A binder for this site on the DUF2185 domain-containing protein from Delftia faces a mixed chemical problem: aromatic and aliphatic side chains lie among charged ones, most of them acidic. It has to cover the nonpolar surface without leaving buried charges unpaired. The binder here is a nanobody, and residues are numbered sequentially along each chain, not by an antibody scheme. All structures and binding effects below are computed predictions, not experimental results.

Target sequence: MNNHSNLKSLQKEKCILAGSPESYPDESLQIGIALQTRGKQPITGMRANPENGTAGWYIWAGDYSEDPDFFQPIHISHVPDVWPALMPYLALAPGYRFIIDDEGYEDIWHEPVITKK

Starting nanobody, the initial lead: QVQLVESGGGLVQPGRSLRLSCAASGYKYTFLLMAWYRQAPGKQRELVASILNTGRANYADSVKGRFTISRDNGKNTVYLQMNSLKPEDTAVYYCNVDNRDYWGQGTQVTVSS

Co-folded model of the target and the binder:
């Protein structure tokens, strides 16, 4: 019962609501996920420009950490199994950020300048 | 919605200090990034300092060593300690959260003999 066409419709709806171009990452690309933070609230995602096999996403729950090992690479093809709540947001274009929780809170925005280092 | 209220500005002589505060309200969570910008008449708004909710700060070259940014995560409040003030620091100072296009009234800092 895996329906990828329904997923793209959900991702498209999210892009339309946020005013984002649709930027569908190839499922073979990797994203950075802080898997150890699953279950915490809220969920925060930030999309940098894609590089070398990555789609540019960095996603965590709860508090951000600067630990060099905070994020783990995971192929997008595995995300439905390990953290399905992320899937509707993954087509938001580079520069987009989101914060969501389990009570319906949702905030999506774009950083006007993606030149910070 | 989010409201930003800057305070602590004033008129001071060169070499003196001021401490700015900005309270952010109307947001459910702690902002990841808080920052101070400034805008002098006829100039573009420029970044002065920023600070992550982890405490890691960054500064514009023009203020390094003189200004210190800090924050209280529990209150979503950001501070700017401005030491050794120069006339070039004269501007309206604005706080910012998460690089969003939300701006308050700002607080005027005037450094003049």
């Amino acid at each position: 019962m895996n329906n990828h066409s329904n997923l793209k419709s959900l991702q498209k709806e999210k892009c339309i609501l946020a005013g984002s171009p649709e930027s569908y990452p190839d499922e073979s690309l990797q994203i950075g996920i802080a898997l150890q933070t699953r279950g915490k609230q809220p969920i925060t995602g930030m999309r940098a420009n894609p590089e070398n096999g990555t789609a540019g996403w960095y996603i965590w729950a709860g508090d951000y950490s600067e630990d060099p090992d905070f994020f783990q690479p995971i192929h997008i093809s595995h995300v439905p199994d390990v953290w399905p709540a992320l899937m509707p947001y993954l087509a938001l274009a580079p520069g987009y950020r989101f914060i969501i929780d389990d009570e319906g809170y949702e905030d999506i925005w774009h950083e006007p300048v993606i030149t910070k280092k | 919605q989010v409201q930003l209220v800057e305070s602590g500005g004033g008129l001071v002589q060169p070499g003196r200090s001021l401490r700015l505060s900005c309270a952010a309200s109307g947001y459910k969570y702690t902002f990841l990034l808080m920052a101070w910008y400034r805008q002098a008449p006829g100039k573009q708004r420029e970044l002065v300092a920023s600070i992550l909710n982890t405490g890691r700060a960054n500064y514009a070259d023009s203020v390094k060593g003189r200004f210190t940014i800090s924050r209280d995560n529990g209150k979503n409040t950001v501070y700017l300690q401005m030491n050794s003030l120069k006339p070039e620091d004269t501007a309206v100072y604005y706080c910012n959260v998460d690089n969003r296009d939300y701006w308050g009234q700002g607080t005027q800092v005037t450094v003049s003999s």

The first variant, Leu32Asp, alters a CDR1 leucine that rests against target Met46, Trp60 and Tyr64. Predicted affinity decreases. The aspartate finds no lasting partner, and binder Thr54 loses its hold on target Tyr64 and Glu66. A short, charged side chain probably cannot replace leucine against this largely nonpolar patch.

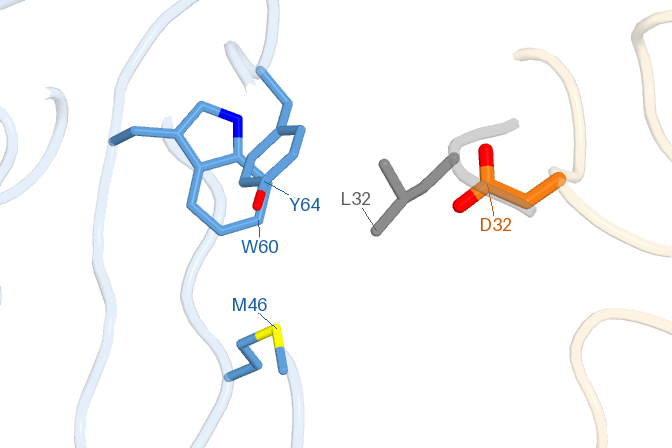
Leu32Asp beside target Met46, Trp60 and Tyr64, with the old side chain in gray, the new one in orange and target residues in blue. Here and below, any dashes link polar atoms that lie close in one sampled model; the discussion ignores those that don't recur across predictions.

Arg100Phe replaces a CDR3 arginine that forms a salt bridge with target Asp107 and lies against target Trp109. The variant scores far below the current lead, and no reliable binding mode emerges. Phenylalanine could in principle meet the tryptophan, but it has no charge to offer the aspartate.

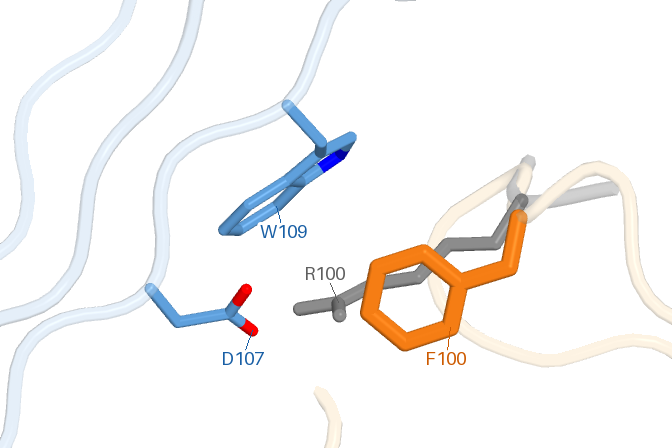
Arg100Phe overlaid on the lead's pose, with target Asp107 and Trp109.

Tyr29Phe and Asn99Asp are made together. In the lead, Tyr29 contacts target Pro42, Ile99, Asp101 and Tyr105 and hydrogen-bonds to Asp101, while binder Asn99 touches and hydrogen-bonds to target Glu111. The pair lowers predicted affinity. Phe29 keeps only target Pro42 and Asp101, without the hydrogen bond, and Asp99 trades target Glu111 for contact with Pro112 and a salt bridge to Arg97. Binder Thr54 also leaves target Tyr64. The lost hydrogen bonds may outweigh the new ion pair, but the two mutations cannot be judged separately.

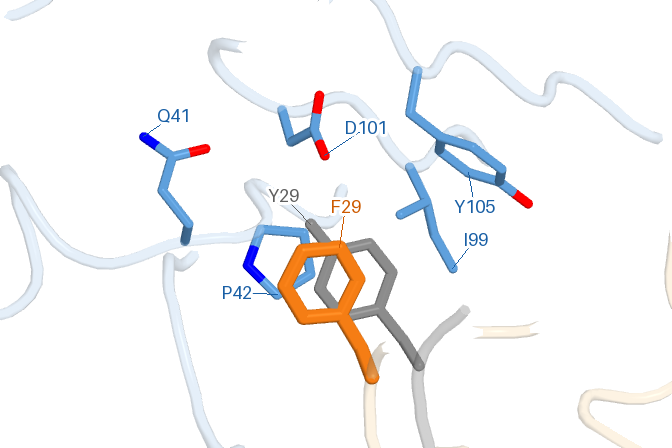
Tyr29Phe with target Gln41, Pro42, Ile99, Asp101 and Tyr105.

Tyr29Leu changes the same tyrosine alone, at its seat between target Pro42, Ile99, Asp101 and Tyr105. Predicted affinity decreases sharply, and the nanobody cannot be placed with confidence. Leucine lacks both the flat ring and the hydroxyl, which suggests that nonpolar bulk is not enough here.

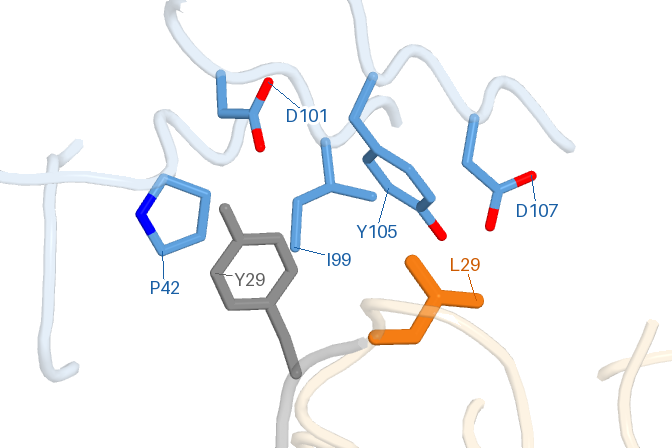
Tyr29Leu overlaid on the lead's pose, with target Pro42, Ile99, Asp101, Tyr105 and Asp107.

Leu33Glu puts an acid at a CDR1 position that has no persistent contact with the target. This variant scores above the starting design and becomes the current lead. Glu33 only grazes target Arg97, while binder Lys28 and Tyr29 lose contact with target Tyr105. Attraction to the nearby arginine is a plausible cause, though the contacts alone do not explain the gain.

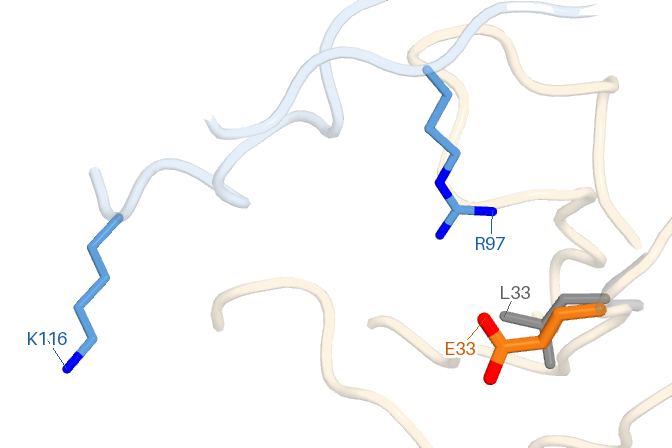
Leu33Glu with target Arg97 and Lys116.

Tyr27Trp and Asn99Tyr are introduced on the Glu33 background. Binder Tyr27 brushes target Ile99, Tyr105 and Asp107, and binder Asn99 now contacts target Glu111 and Pro112, hydrogen-bonding to the former. Predicted affinity increases, and both mutations are carried forward. Trp27 settles against target Ile99 and Tyr105, whereas Tyr99 lightly touches target Arg97, Trp109, His110, Glu111 and Pro112. Elsewhere, binder Glu33 gains a salt bridge to target Arg97, binder Tyr29 reaches target Gln41, and binder Asn53 hydrogen-bonds to the backbone of target Tyr64. The larger rings may seat the whole interface better, although this variant cannot apportion the credit.

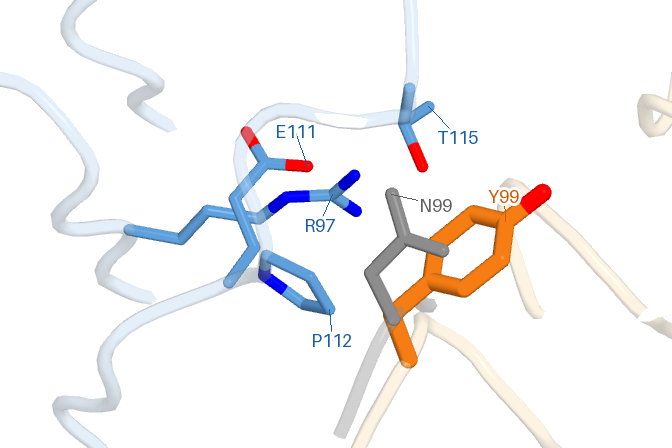
Asn99Tyr with target Arg97, Glu111, Pro112 and Thr115.

Tyr99Val shrinks the CDR3 residue that skims target Arg97 and the stretch from Trp109 to Pro112. The result scores far below the current lead. Val99 shifts to faint contact with target Ile99, Tyr105, Asp107 and Trp109. The salt bridges from binder Lys28 to target Asp101 and from binder Glu33 to target Arg97 disappear, as does a backbone hydrogen bond between binder Asp98 and target Trp109. Despite its light contacts, the tyrosine appears to help keep the interface in register.

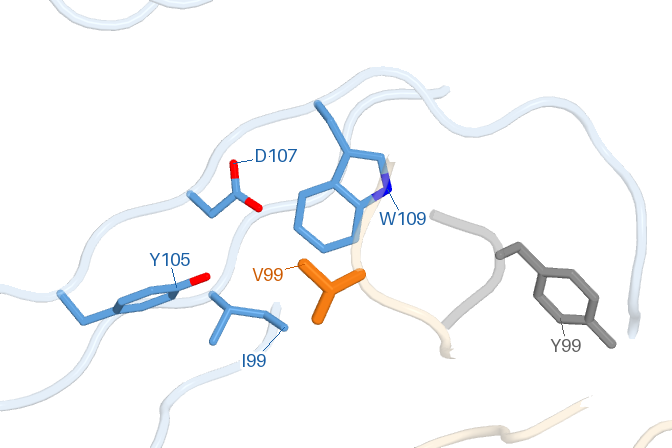
Tyr99Val with target Ile99, Tyr105, Asp107 and Trp109, the previous binder overlaid on the variant's pose.

Arg100Phe is tested again in the newer lead, where the arginine still pairs with target Asp107 and leans on target Trp109. Once more predicted affinity falls steeply and the placement is uncertain. The mutations adopted since do not seem to compensate for the missing arginine.

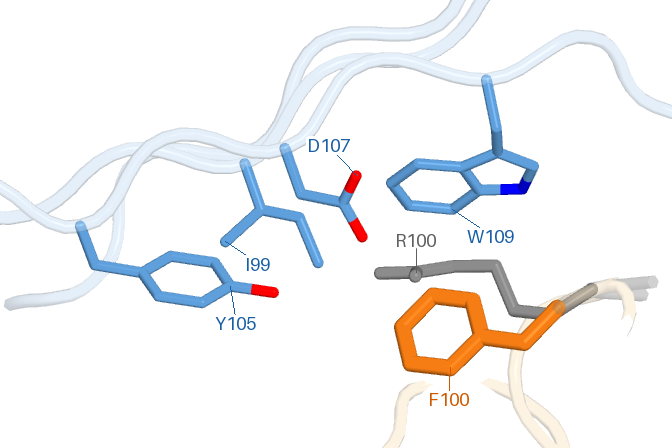
Arg100Phe overlaid on the lead's pose, with target Ile99, Tyr105, Asp107 and Trp109.

Trp27Tyr and Arg56Lys combine a reversion with a change of basic side chain. Trp27 lies against target Ile99 and Tyr105, and Arg56 of CDR2 contacts target Glu66 and forms a salt bridge with it. The double mutant scores below the current lead. Tyr27 makes only marginal contact with the same residues, and Lys56 stays against Glu66 without the salt bridge. Binder Tyr99 moves closer to target Arg97, but the links from binder Tyr29, Glu33 and Asn53 to target Gln41, Arg97 and Tyr64, respectively, are lost. Those links arrived with Trp27, hinting that it supports them, but Lys56 could also account for the decline.

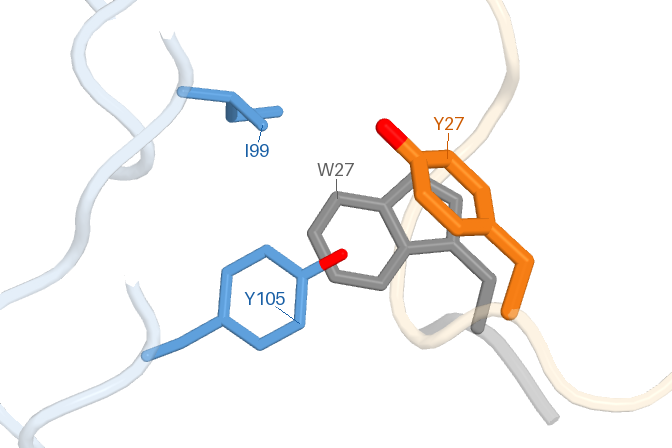
Trp27Tyr with target Ile99 and Tyr105.

Arg100Ser offers a small polar group in place of the arginine that engages target Asp107 and Trp109. A large decrease in predicted affinity follows, with no dependable model of the complex. Serine can form hydrogen bonds, but presumably lacks the necessary reach and charge.

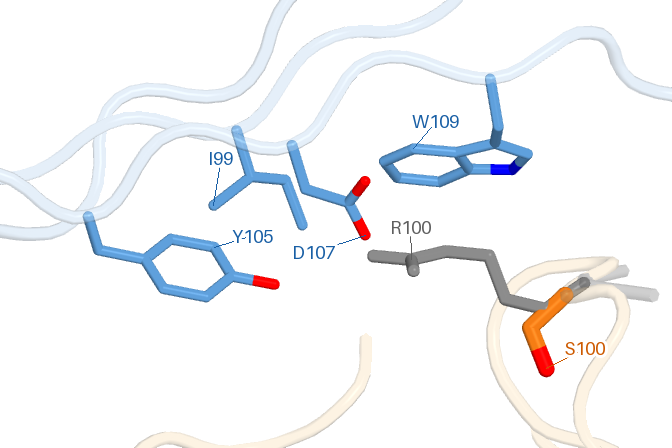
Arg100Ser overlaid on the lead's pose, with target Ile99, Tyr105, Asp107 and Trp109.

Leu32His brings an imidazole to the position facing target Met46, Trp60 and Tyr64. It scores below the current lead. The nanobody docks differently, with His32 against target Ile99, Tyr105 and Asp107 and hydrogen-bonded to Tyr105. As with aspartate, the original patch seems to suit a polar side chain less well than leucine.

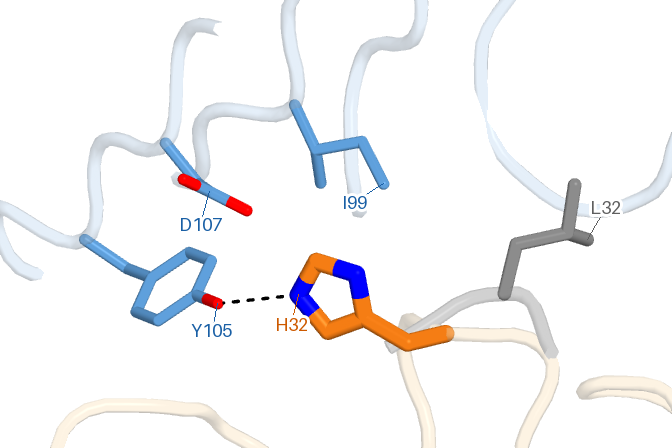
Leu32His with target Ile99, Tyr105 and Asp107, the previous binder overlaid on the variant's pose.

Tyr29Val shortens a side chain that now contacts target Gln41, Pro42 and Asp101 and hydrogen-bonds to the last of these. Predicted affinity decreases markedly. The binding mode changes, and Val29 has no stable partner on the target. Together with the leucine result, this points to a need for the tyrosine's ring, its hydroxyl or both.

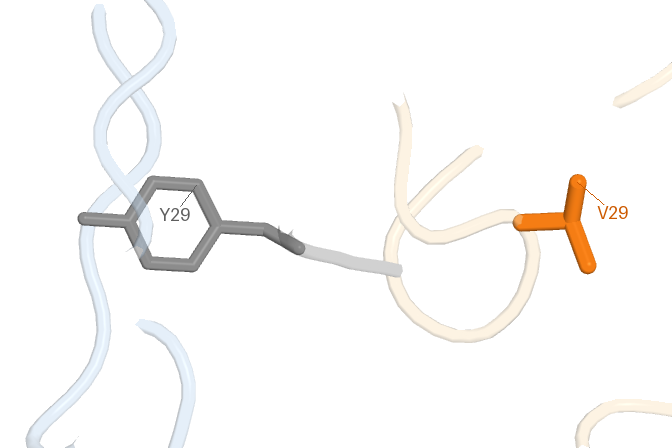
Tyr29Val, the previous binder overlaid on the variant's pose, with no target residue near enough to draw.

Arg100Ala trims the partner of target Asp107 and Trp109 to a methyl group. The variant scores far below the current lead and yields no trustworthy pose. Since aromatic, polar and minimal replacements all behave alike, the likely cause is the loss of arginine's long, charged side chain itself.

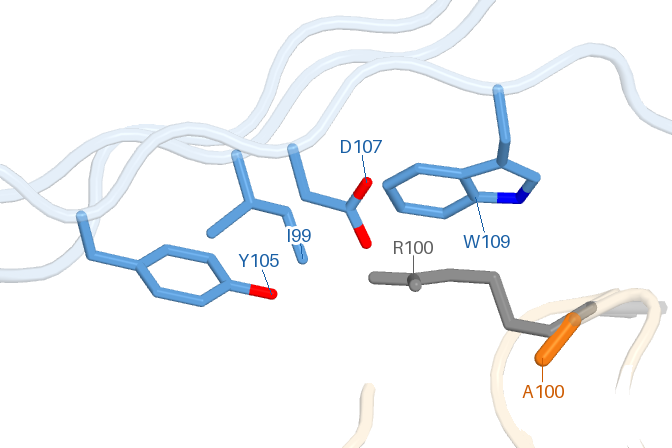
Arg100Ala overlaid on the lead's pose, with target Ile99, Tyr105, Asp107 and Trp109.

Leu52Met and Tyr99Leu alter two lightly engaged residues: Leu52 of CDR2 grazes target Tyr64 and Glu66, and Tyr99 skims target Arg97 and Trp109 through Pro112. Together they bring a large drop in predicted affinity. Met52 sits against target Tyr64 and Leu99 against target Glu111 and Pro112, yet the salt bridge from binder Glu33 to target Arg97 is gone. Valine at position 99 also cost that bridge, so removing the tyrosine is a reasonable suspect, though Met52 may contribute.

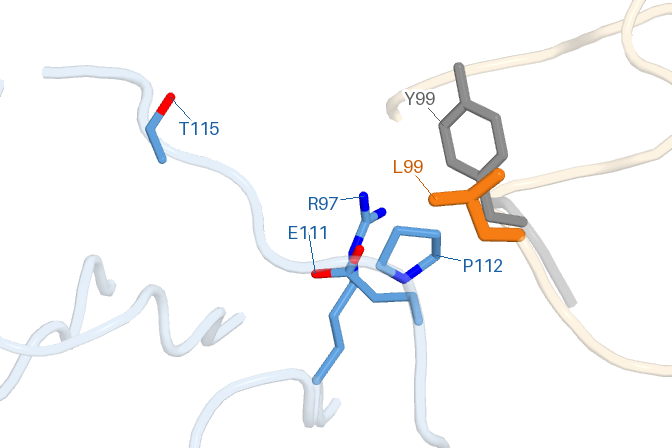
Tyr99Leu with target Arg97, Glu111, Pro112 and Thr115.

Leu52Phe and Asn53Gly change neighbors in CDR2, where Leu52 brushes target Tyr64 and Glu66 and Asn53 hydrogen-bonds to the backbone of that tyrosine. This combination scores far below the current lead. Phe52 rests on target Tyr64 and binder Tyr99 closes on target Arg97, but Gly53 makes no lasting contact. Binder Thr54 leaves target Tyr64, and binder Glu33 loses its salt bridge. Crowding by the ring, a lost hydrogen bond or a more flexible loop could each be responsible.

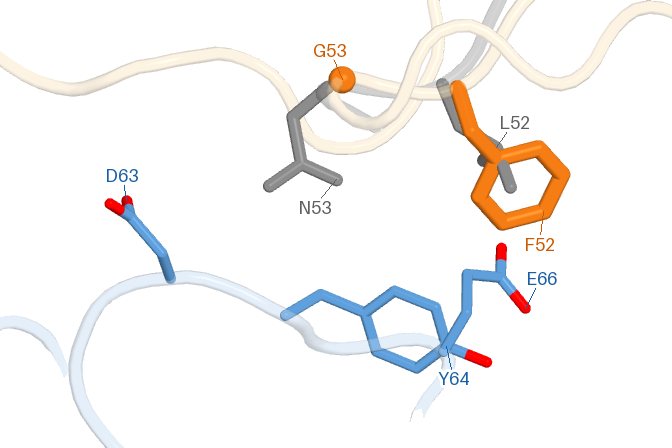
Leu52Phe and Asn53Gly with target Asp63, Tyr64 and Glu66.

Glu33Tyr exchanges the salt-bridge partner of target Arg97 for an aromatic residue. Predicted affinity decreases greatly, and the nanobody's position becomes uncertain. Like the original leucine, tyrosine cannot balance the arginine's charge, and its bulk may be a further burden.

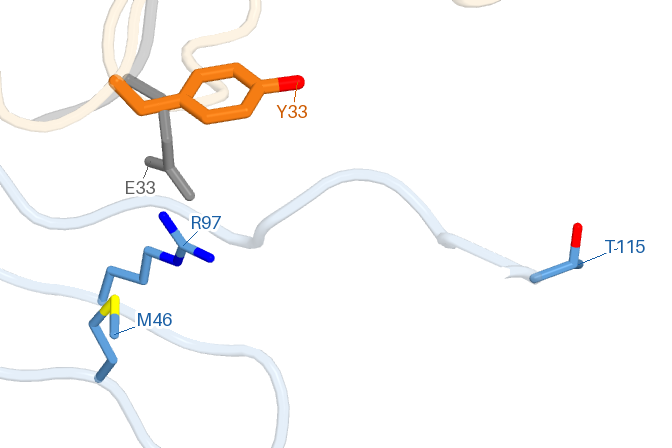
Glu33Tyr with target Met46, Arg97 and Thr115.

The best design overall carries Tyr27Trp, Leu33Glu and Asn99Tyr. It scores far above the starting nanobody, and its interface is modelled with confidence.

Final sequence: QVQLVESGGGLVQPGRSLRLSCAASGWKYTFLEMAWYRQAPGKQRELVASILNTGRANYADSVKGRFTISRDNGKNTVYLQMNSLKPEDTAVYYCNVDYRDYWGQGTQVTVSS

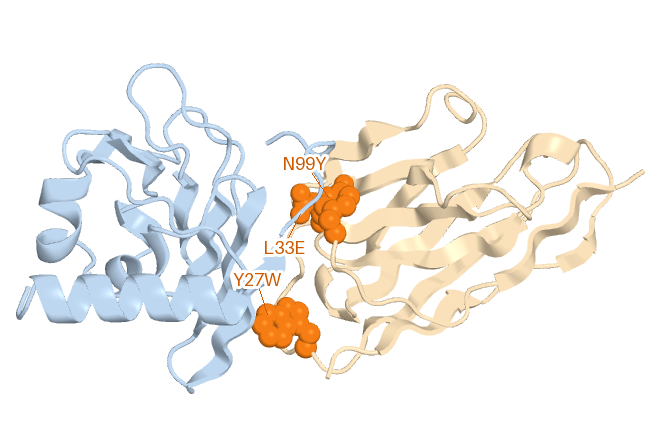
The final complex, with the target in pale blue, the binder in pale orange and side chains that differ from the start as orange spheres.

The predictions favor a binder that matches this target's charges and covers its nonpolar patches closely. The clearest preferences, each supported by single mutations, are arginine at binder position 100 for target Asp107 and Trp109, tyrosine at 29 for target Pro42 and Asp101, glutamate at 33 for target Arg97, and nonpolar leucine at 32 for target Met46, Trp60 and Tyr64. Tyrosine is also favored over valine at 99, even though its contacts are light.

Evidence from paired mutations, which is less direct, supports tryptophan at binder position 27 against target Ile99 and Tyr105, and keeping Leu52, Asn53 and Arg56 beside target Tyr64 and Glu66. Binder Lys28 pairs with target Asp101 and Glu103, Thr54 hydrogen-bonds to target Glu66, and Asp98 makes a backbone hydrogen bond with target Trp109, but none of these binder residues is varied. The predictions disfavor uncharged replacements at 33 or 100, polar residues at 32, and aliphatic residues at 29 or 99. A new local contact is not expected to help if it comes at the cost of salt bridges and hydrogen bonds elsewhere.